# Fitting a nanobody to the phosphatase SixA

This site on SixA, a bacterial phosphohistidine phosphatase, mixes greasy side chains with acids and amides across helices and loops. A binder must cover the greasy patches without stranding polar groups away from water. The structures and binding outcomes here are all computed, not measured.

Target sequence: MKKLHLIRHAKSSWADSAIADIDRPLNQRGLAACKIMAPQIVKAGCRFEAVFCSPALRAQSTIEQINQALSPQNITWQVDPDLYTFEAQALLRWCHRLNDDLSEVVIVGHNNALTDLINQLGDQPIENLPTCGYAQLAFSGSTWQSLKANSGELVSFLKPKMFN

Starting nanobody: QVQLVESGGGLVQPGGSLRLSCAASRSISSIYYMGWYRQAPGKERESVASHFFRGYTFYADSVKGRFTISRDNAKNTVYLQMNSLKPEDTAVYYCTTYDDDTGEISWGQGTQVTVSS

A model of the two together, with the target as the first chain:
């Protein structure tokens, strides 16, 4: 069995046009959403055992803020440049390269790659994975290479607005 | 708000080295993100190097292997060590930071680097 935990980075700022996309920070709403979502993601069964994060500032800041909200749990993560992608196909190829010794993986990444991946792999379509949103997909296969269209069950789908 | 002051720029020959410094007005030990940007005349400002609180570093392809970003929390200073400098590295270099307490980006005033014979 394999489980994929998908987190879209929290809401980012567009206020400074001189900042490159990869360096755009979270805004105040994004910072607040991380605090709201962190305990709910844990309640949904995410243990943060193997966490991979896009190098974008907004993604790294999201997992950092989640980690701070869950202190003293002390989450660790790896930053992977290939997770700075907006395309589901690239994200799926990334998943296929995961070590099969990992049974559960957390990805902190970007739309529309995440929304499209959920809809390609899962059994319940969603309209959109919002910023700081969470989805859990479960797969009965024993390898990450076996992930393919309609091979997963959408076990959980959480949005910040659910917990205002 | 964090105030940032760059220094260490100057005129250097191709192949030479410079070390840029960015002094912060407050402790940087908890500052999440610090980076270096540059802007050549007539061009857009571009990211050069970034240093995150937990040690992840990023470099533009044009500077990989030649430039190294580092920070010294005791001195509240971020450095850019620039080696094997080329004429195309000529630019004004800016330090920037993201303050996660205020949600604000701060920029320094810039320091000029000129690489020419």
């Amino acid at each position: 069995m394999k489980k994929l935990h998908l987190i879209r980075h929290a809401k980012s700022s567009w206020a400074d046009s001189a900042i490159a996309d990869i360096d755009r920070p979270l805004n105040q709403r994004g910072l607040a959403a991380c605090k709201i979502m962190a305990p709910q993601i844990v309640k949904a069964g995410c243990r943060f055992e193997a966490v991979f994060c896009s190098p974008a500032l907004r993604a790294q800041s999201t997992i950092e803020q989640i980690n701070q909200a869950l202190s003293p749990q002390n989450i660790t993560w790896q930053v992977d440049p290939d997770l700075y992608t907006f395309e589901a196909q690239a994200l799926l190829r990334w998943c296929h390269r995961l070590n099969d010794d990992l049974s559960e993986v957390v990805i902190v990444g970007h739309n529309n790659a995440l929304t499209d991946l959920i809809n390609q792999l899962g059994d319940q379509p969603i309209e959109n994975l919002p910023t700081c949103g969470y989805a859990q997909l479960a797969f009965s296969g024993s390898t990450w290479q076996s992930l393919k269209a309609n091979s997963g069950e959408l076990v959980s789908f959480l949005k910040p607005k659910m917990f205002n | 708000q964090v105030q940032l002051v760059e220094s260490g720029g100057g005129l250097v020959q191709p192949g030479g080295s410079l070390r840029l410094s960015c002094a912060a007005s407050r402790s940087i030990s908890s500052i999440y993100y610090m980076g270096w940007y540059r802007q050549a005349p007539g061009k857009e400002r571009e990211s050069v190097a970034s240093h995150f609180f937990r040690g992840y570093t990023f470099y533009a392809d044009s500077v990989k292997g030649r430039f190294t970003i580092s920070r010294d929390n005791a001195k509240n200073t971020v450095y850019l060590q620039m080696n094997s400098l080329k004429p195309e590295d000529t630019a004004v270099y800016y330090c920037t930071t993201y303050d996660d307490d205020t949600g604000e980006i701060s920029w320094g005033q810039g320091t000029q680097v000129t690489v020419s014979s």

Numbering is sequential along each chain, not by an antibody scheme. Each design makes one replacement in the parent, the best binder so far. Target residues are labelled as such; all others are the nanobody's.

## D100→N

Q: Is the D100→N design predicted to bind more strongly or more weakly than the parent?

A: Much more strongly, and it becomes the parent. In CDR3, D100 only grazes target L31. N100 grazes target L31 and Q65, while Y32 gains packing on that glutamine. Removing a negative charge may suit a site that carries its own acids.

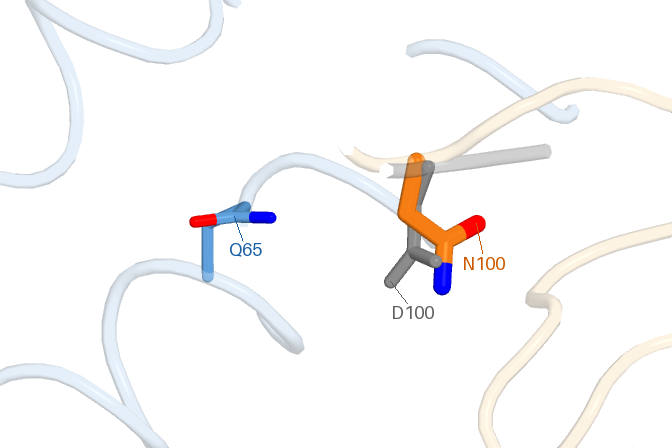
D100→N near target Q65, with the old side chain gray, the new one orange and target residues blue. Here and below, any dashes link polar atoms that lie close in one sampled model; the text follows the consensus of the predictions, so the two can differ.

## S50→E

Q: How does S50→E compare with the parent?

A: It is predicted to underperform badly. S50 in CDR2 hydrogen-bonds to target D23, whereas the glutamate design has no reliable pose. A longer, negative side chain probably crowds and repels the aspartate.

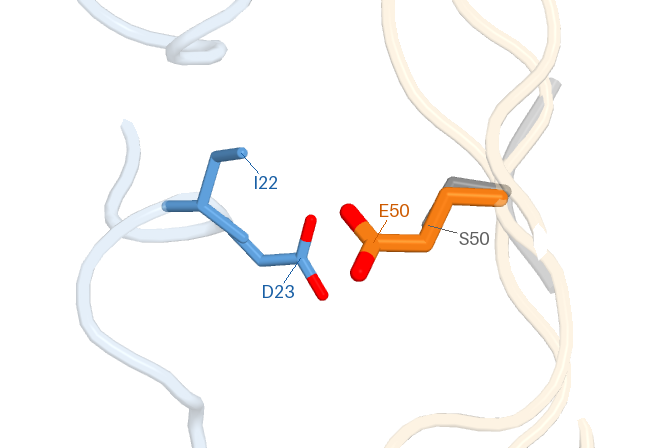
S50→E laid onto the parent's pose, beside target I22 and D23.

## I105→F

Q: How does I105→F alter the modelled interaction?

A: It diminishes it. Both side chains at this CDR3 position rest against target I19 and P25. N100 gains a backbone hydrogen bond to target Q28, but Y32, F53 and Y98 lose packing on target Q65, E64 and L57, respectively. The bulkier ring may shift the whole fit.

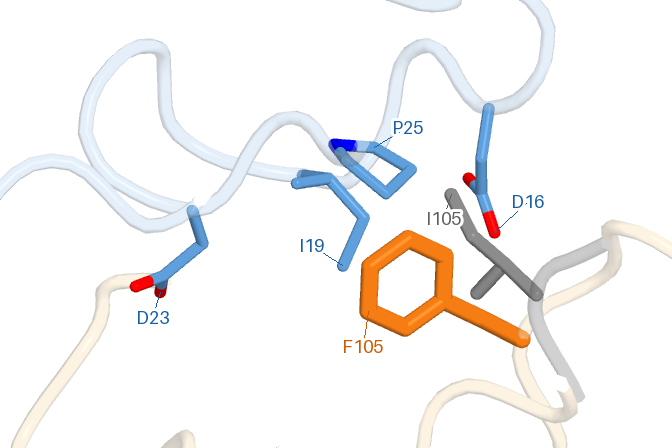
I105→F with target D16, I19, D23 and P25.

## D101→E

Q: Is D101→E expected to make a stronger binder or a weaker one?

A: Neither; it is about equivalent, so the parent stays. D101 in CDR3 brushes target Q28 and L31, and E101 only the glutamine. Lengthening so peripheral an acid seems to matter little.

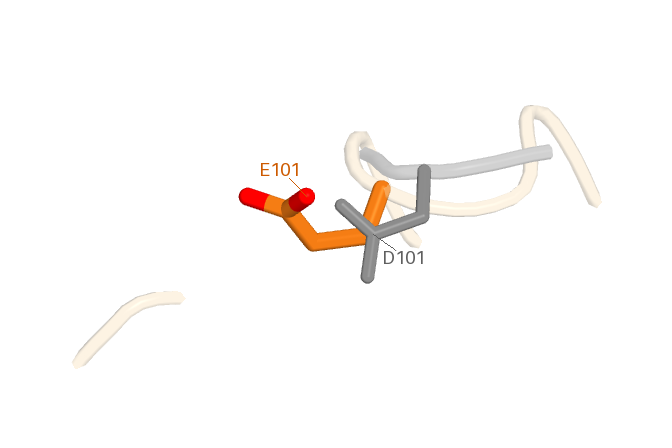
D101→E, with no target residue close enough to be drawn.

## N100→R

Q: How does N100→R fare against the parent?

A: It is predicted to underperform. Arginine trades light contact with target L31 and Q65 for a hydrogen bond to target Q68, and Y32 loses its packing on target Q65. Since asparagine beats both aspartate and arginine, a compact, neutral residue seems to fit best.

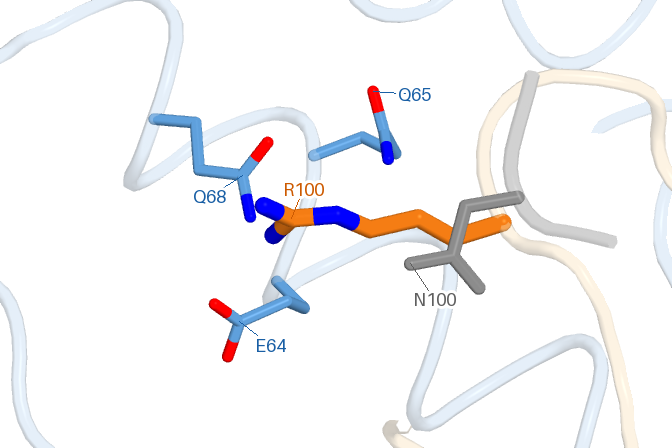
N100→R with target E64, Q65 and Q68.

## S50→N

Q: What does S50→N do to the predicted interaction?

A: It weakens it. The hydrogen bond to target D23 survives, and N100 gains one to target S61. However, Y32 loses its packing on target S61 and Q65 and its hydrogen bond to the latter. Position 50 may have little room beyond a serine.

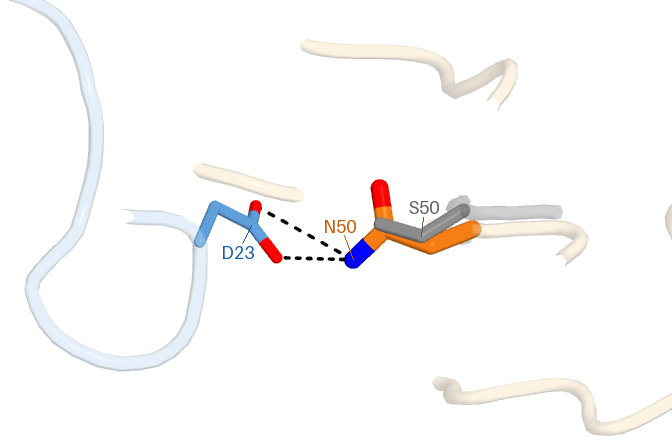
S50→N beside target D23.

## Y56→F

Q: Does Y56→F give stronger or weaker predicted binding?

A: About the same, and the parent stays. This CDR2 ring lies against target P55 and V79 either way, and phenylalanine also reaches target P81. The hydroxyl appears dispensable on this nonpolar patch.

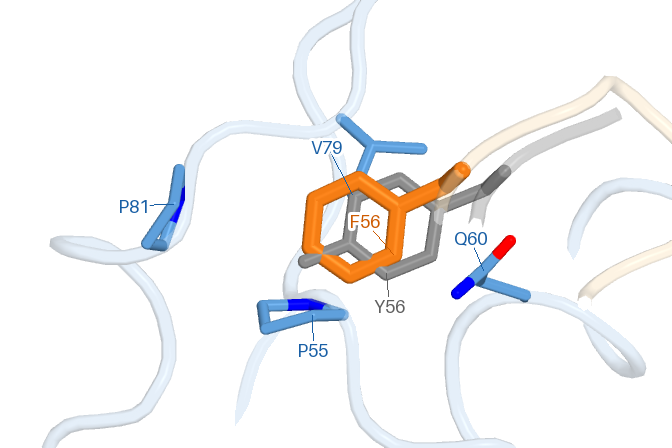
Y56→F with target P55, Q60, V79 and P81.

## G103→L

Q: How does the G103→L design measure up?

A: It is predicted to match the parent and is not kept. G103 in CDR3 skims target L26 and L31, while leucine packs against target Q28 and L31. Y32 loses packing on target Q65, and S47 its hydrogen bond to target D23, perhaps cancelling the gain.

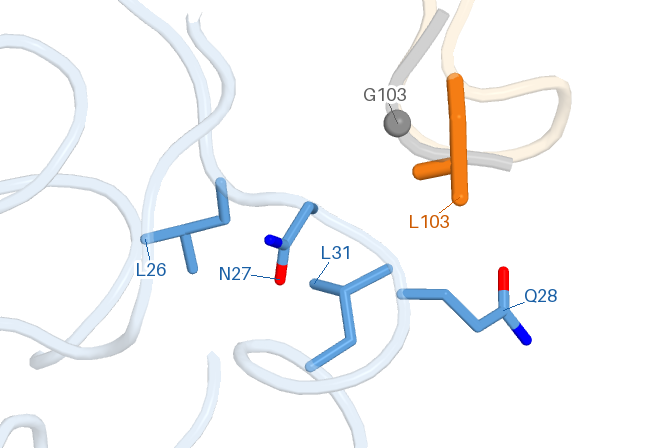
G103→L with target L26, N27, Q28 and L31.

## I105→E

Q: How does I105→E change the computed interaction?

A: It diminishes it sharply. Isoleucine covers target I19 and P25, but with glutamate no convincing pose emerges. A charge is probably costly against these hydrocarbon side chains.

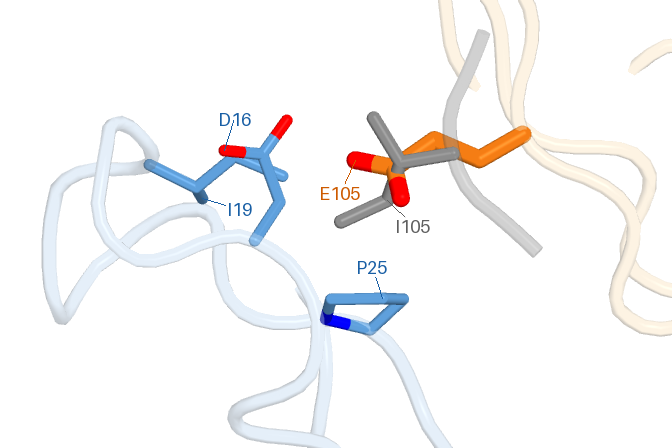
I105→E with target D16, I19 and P25.

## T102→A

Q: Is the T102→A design a stronger or weaker binder in the prediction?

A: Neither, so threonine stays. Both residues make only glancing contact with target Q28, suggesting that this CDR3 side chain contributes little.

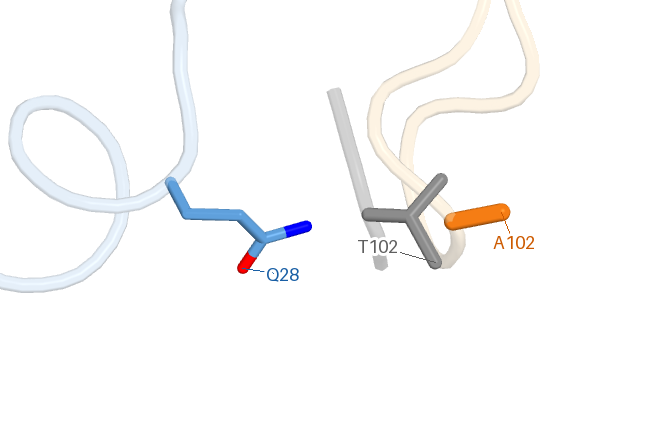
T102→A near target Q28.

## F58→I

Q: How does F58→I compare with the parent?

A: It is predicted to outperform it and becomes the new parent. Both CDR2 side chains pack against target I22, so the contacts do not explain the gain. The smaller, branched shape may simply fit more closely.

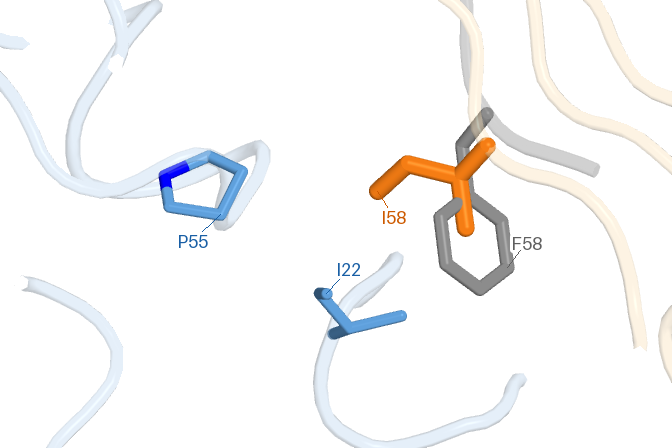
F58→I with target I22 and P55.

## Y32→E

Q: What does Y32→E do to the modelled interaction?

A: It diminishes it. Y32 in CDR1 lies along target S61, E64 and Q65 and hydrogen-bonds to target Q65 and Q68. Glutamate still packs on target S61 and E64 and bonds to the serine, but loses both glutamines. Placing one acid beside another probably adds a cost.

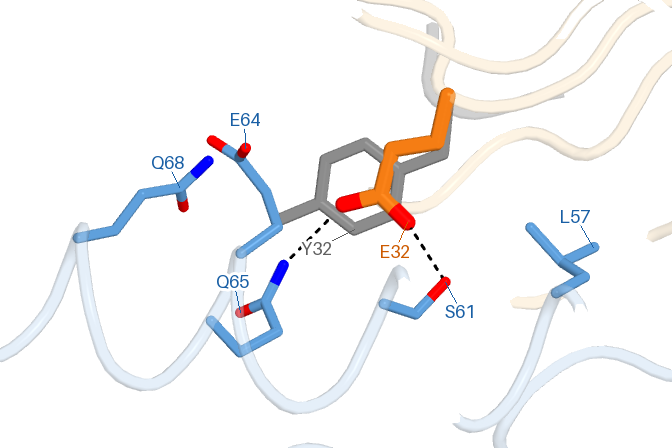
Y32→E with target L57, S61, E64, Q65 and Q68.

## Y32→N

Q: Is Y32→N expected to bind more strongly or more weakly?

A: More weakly. Asparagine keeps none of tyrosine's contacts steadily, although N100 picks up packing and a hydrogen bond with target S61, plus a backbone bond to target Q65. A neutral replacement also loses ground, so the ring's breadth and reach probably matter.

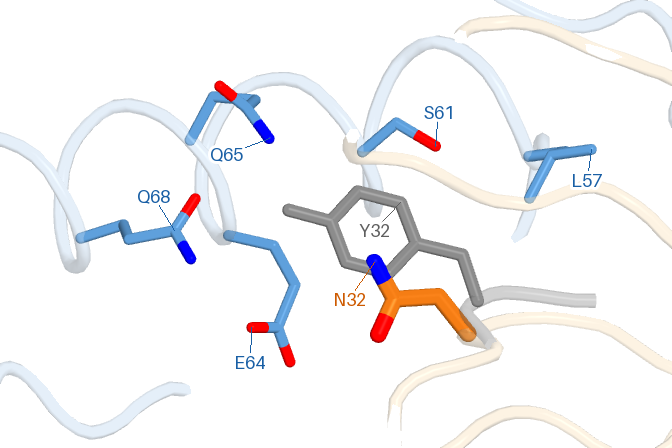
Y32→N with target L57, S61, E64, Q65 and Q68.

## R54→E

Q: How does R54→E fare against the parent?

A: It is predicted to fall far short. R54 in CDR2 forms a salt bridge with target E64 and rests on target W77; the glutamate design has no dependable pose. Reversing the charge likely turns attraction into repulsion.

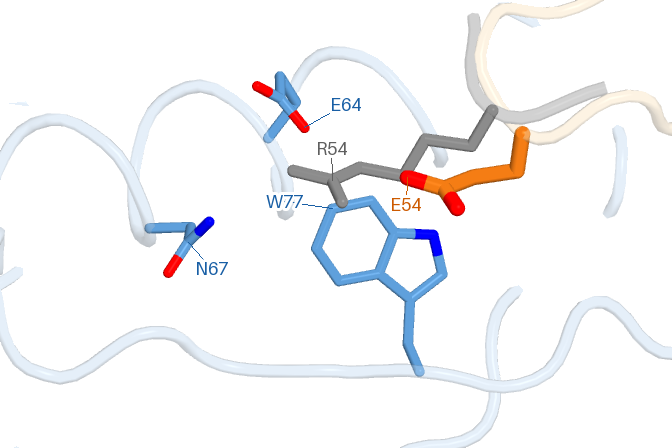
R54→E with target E64, N67 and W77.

## F52→S

Q: How does F52→S alter the predicted interaction?

A: It weakens it. This CDR2 position exchanges packing on target L57 and Q60 for a hydrogen bond to the glutamine. N100 gains a bond to target S61, but Y32 loses its hold on target S61 and Q65. The new bonds apparently cannot replace the ring's coverage.

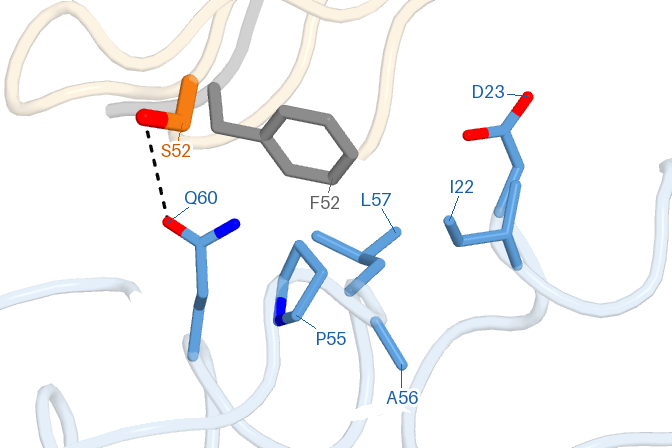
F52→S with target I22, D23, P55, A56, L57 and Q60.

## G103→A

Q: Does G103→A make a stronger or weaker predicted binder?

A: A stronger one, which becomes the parent. Glycine in this parent only brushes target Q28, whereas alanine nestles against target N27 and Q28. A methyl group may add contact without the disturbance seen with leucine, though leucine was tried in an earlier parent.

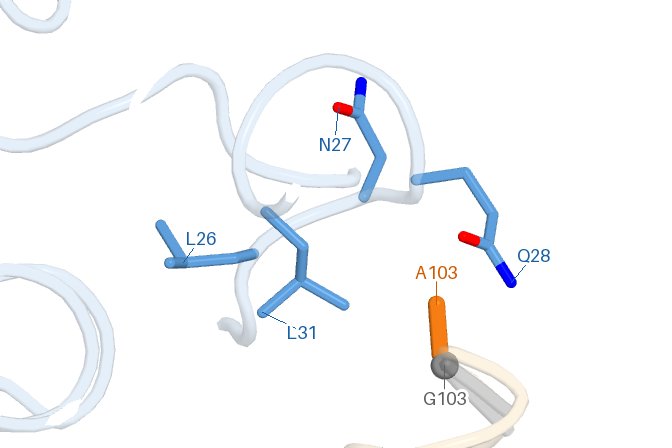
G103→A with target L26, N27, Q28 and L31.

## S50→N alongside I58 and A103

Q: How does S50→N compare with the current parent?

A: It is predicted to underperform. The hydrogen bond to target D23 again survives, but I58 loses packing on target I22, and W107 on target A18. Different contacts suffer this time, yet both results suggest that extra bulk here disturbs the fit.

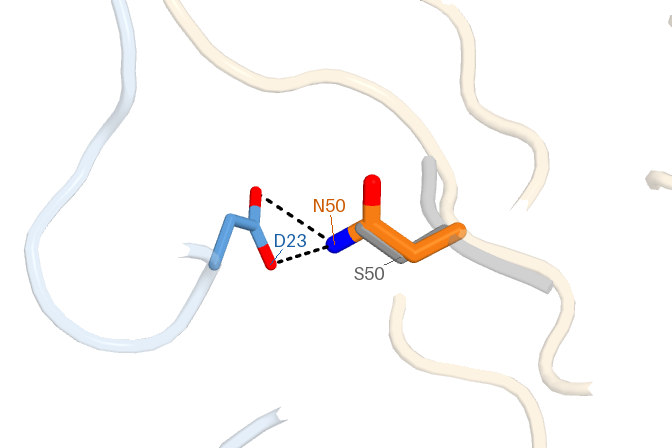
S50→N beside target D23.

## What SixA asks of a binder

The best design carries D100→N + F58→I + G103→A. It has a confidently modelled interface and is predicted to bind far better than the starting nanobody.

Final sequence: QVQLVESGGGLVQPGGSLRLSCAASRSISSIYYMGWYRQAPGKERESVASHFFRGYTIYADSVKGRFTISRDNAKNTVYLQMNSLKPEDTAVYYCTTYDNDTAEISWGQGTQVTVSS

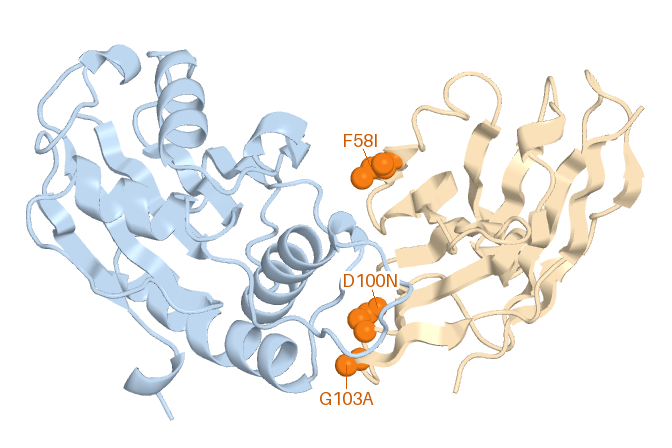
The final complex, with the target pale blue, the binder pale orange and side chains that differ from the start as orange spheres.

The predictions favor small S50 as a hydrogen-bond partner for target D23, and positive R54 opposite target E64. They favor tyrosine at 32 along the target helix from S61 to Q68, phenylalanine at 52 over target L57, and isoleucines at 58 and 105 against target I22 and the I19/P25 patch, respectively. In CDR3, neutral asparagine does best at 100 and alanine at 103.

Y33 and Y37 also bond to target D23, Y98 covers target P25 and L57, and W107 meets target D16, A18 and I19, though none is tested by replacement. Positions 56, 101 and 102 tolerate the modest changes tried.

The predictions argue against acids at 32, 50, 54, 100 and 105, arginine at 100, extra bulk at 50 or 105, and trading the rings at 32 or 52 for small polar groups.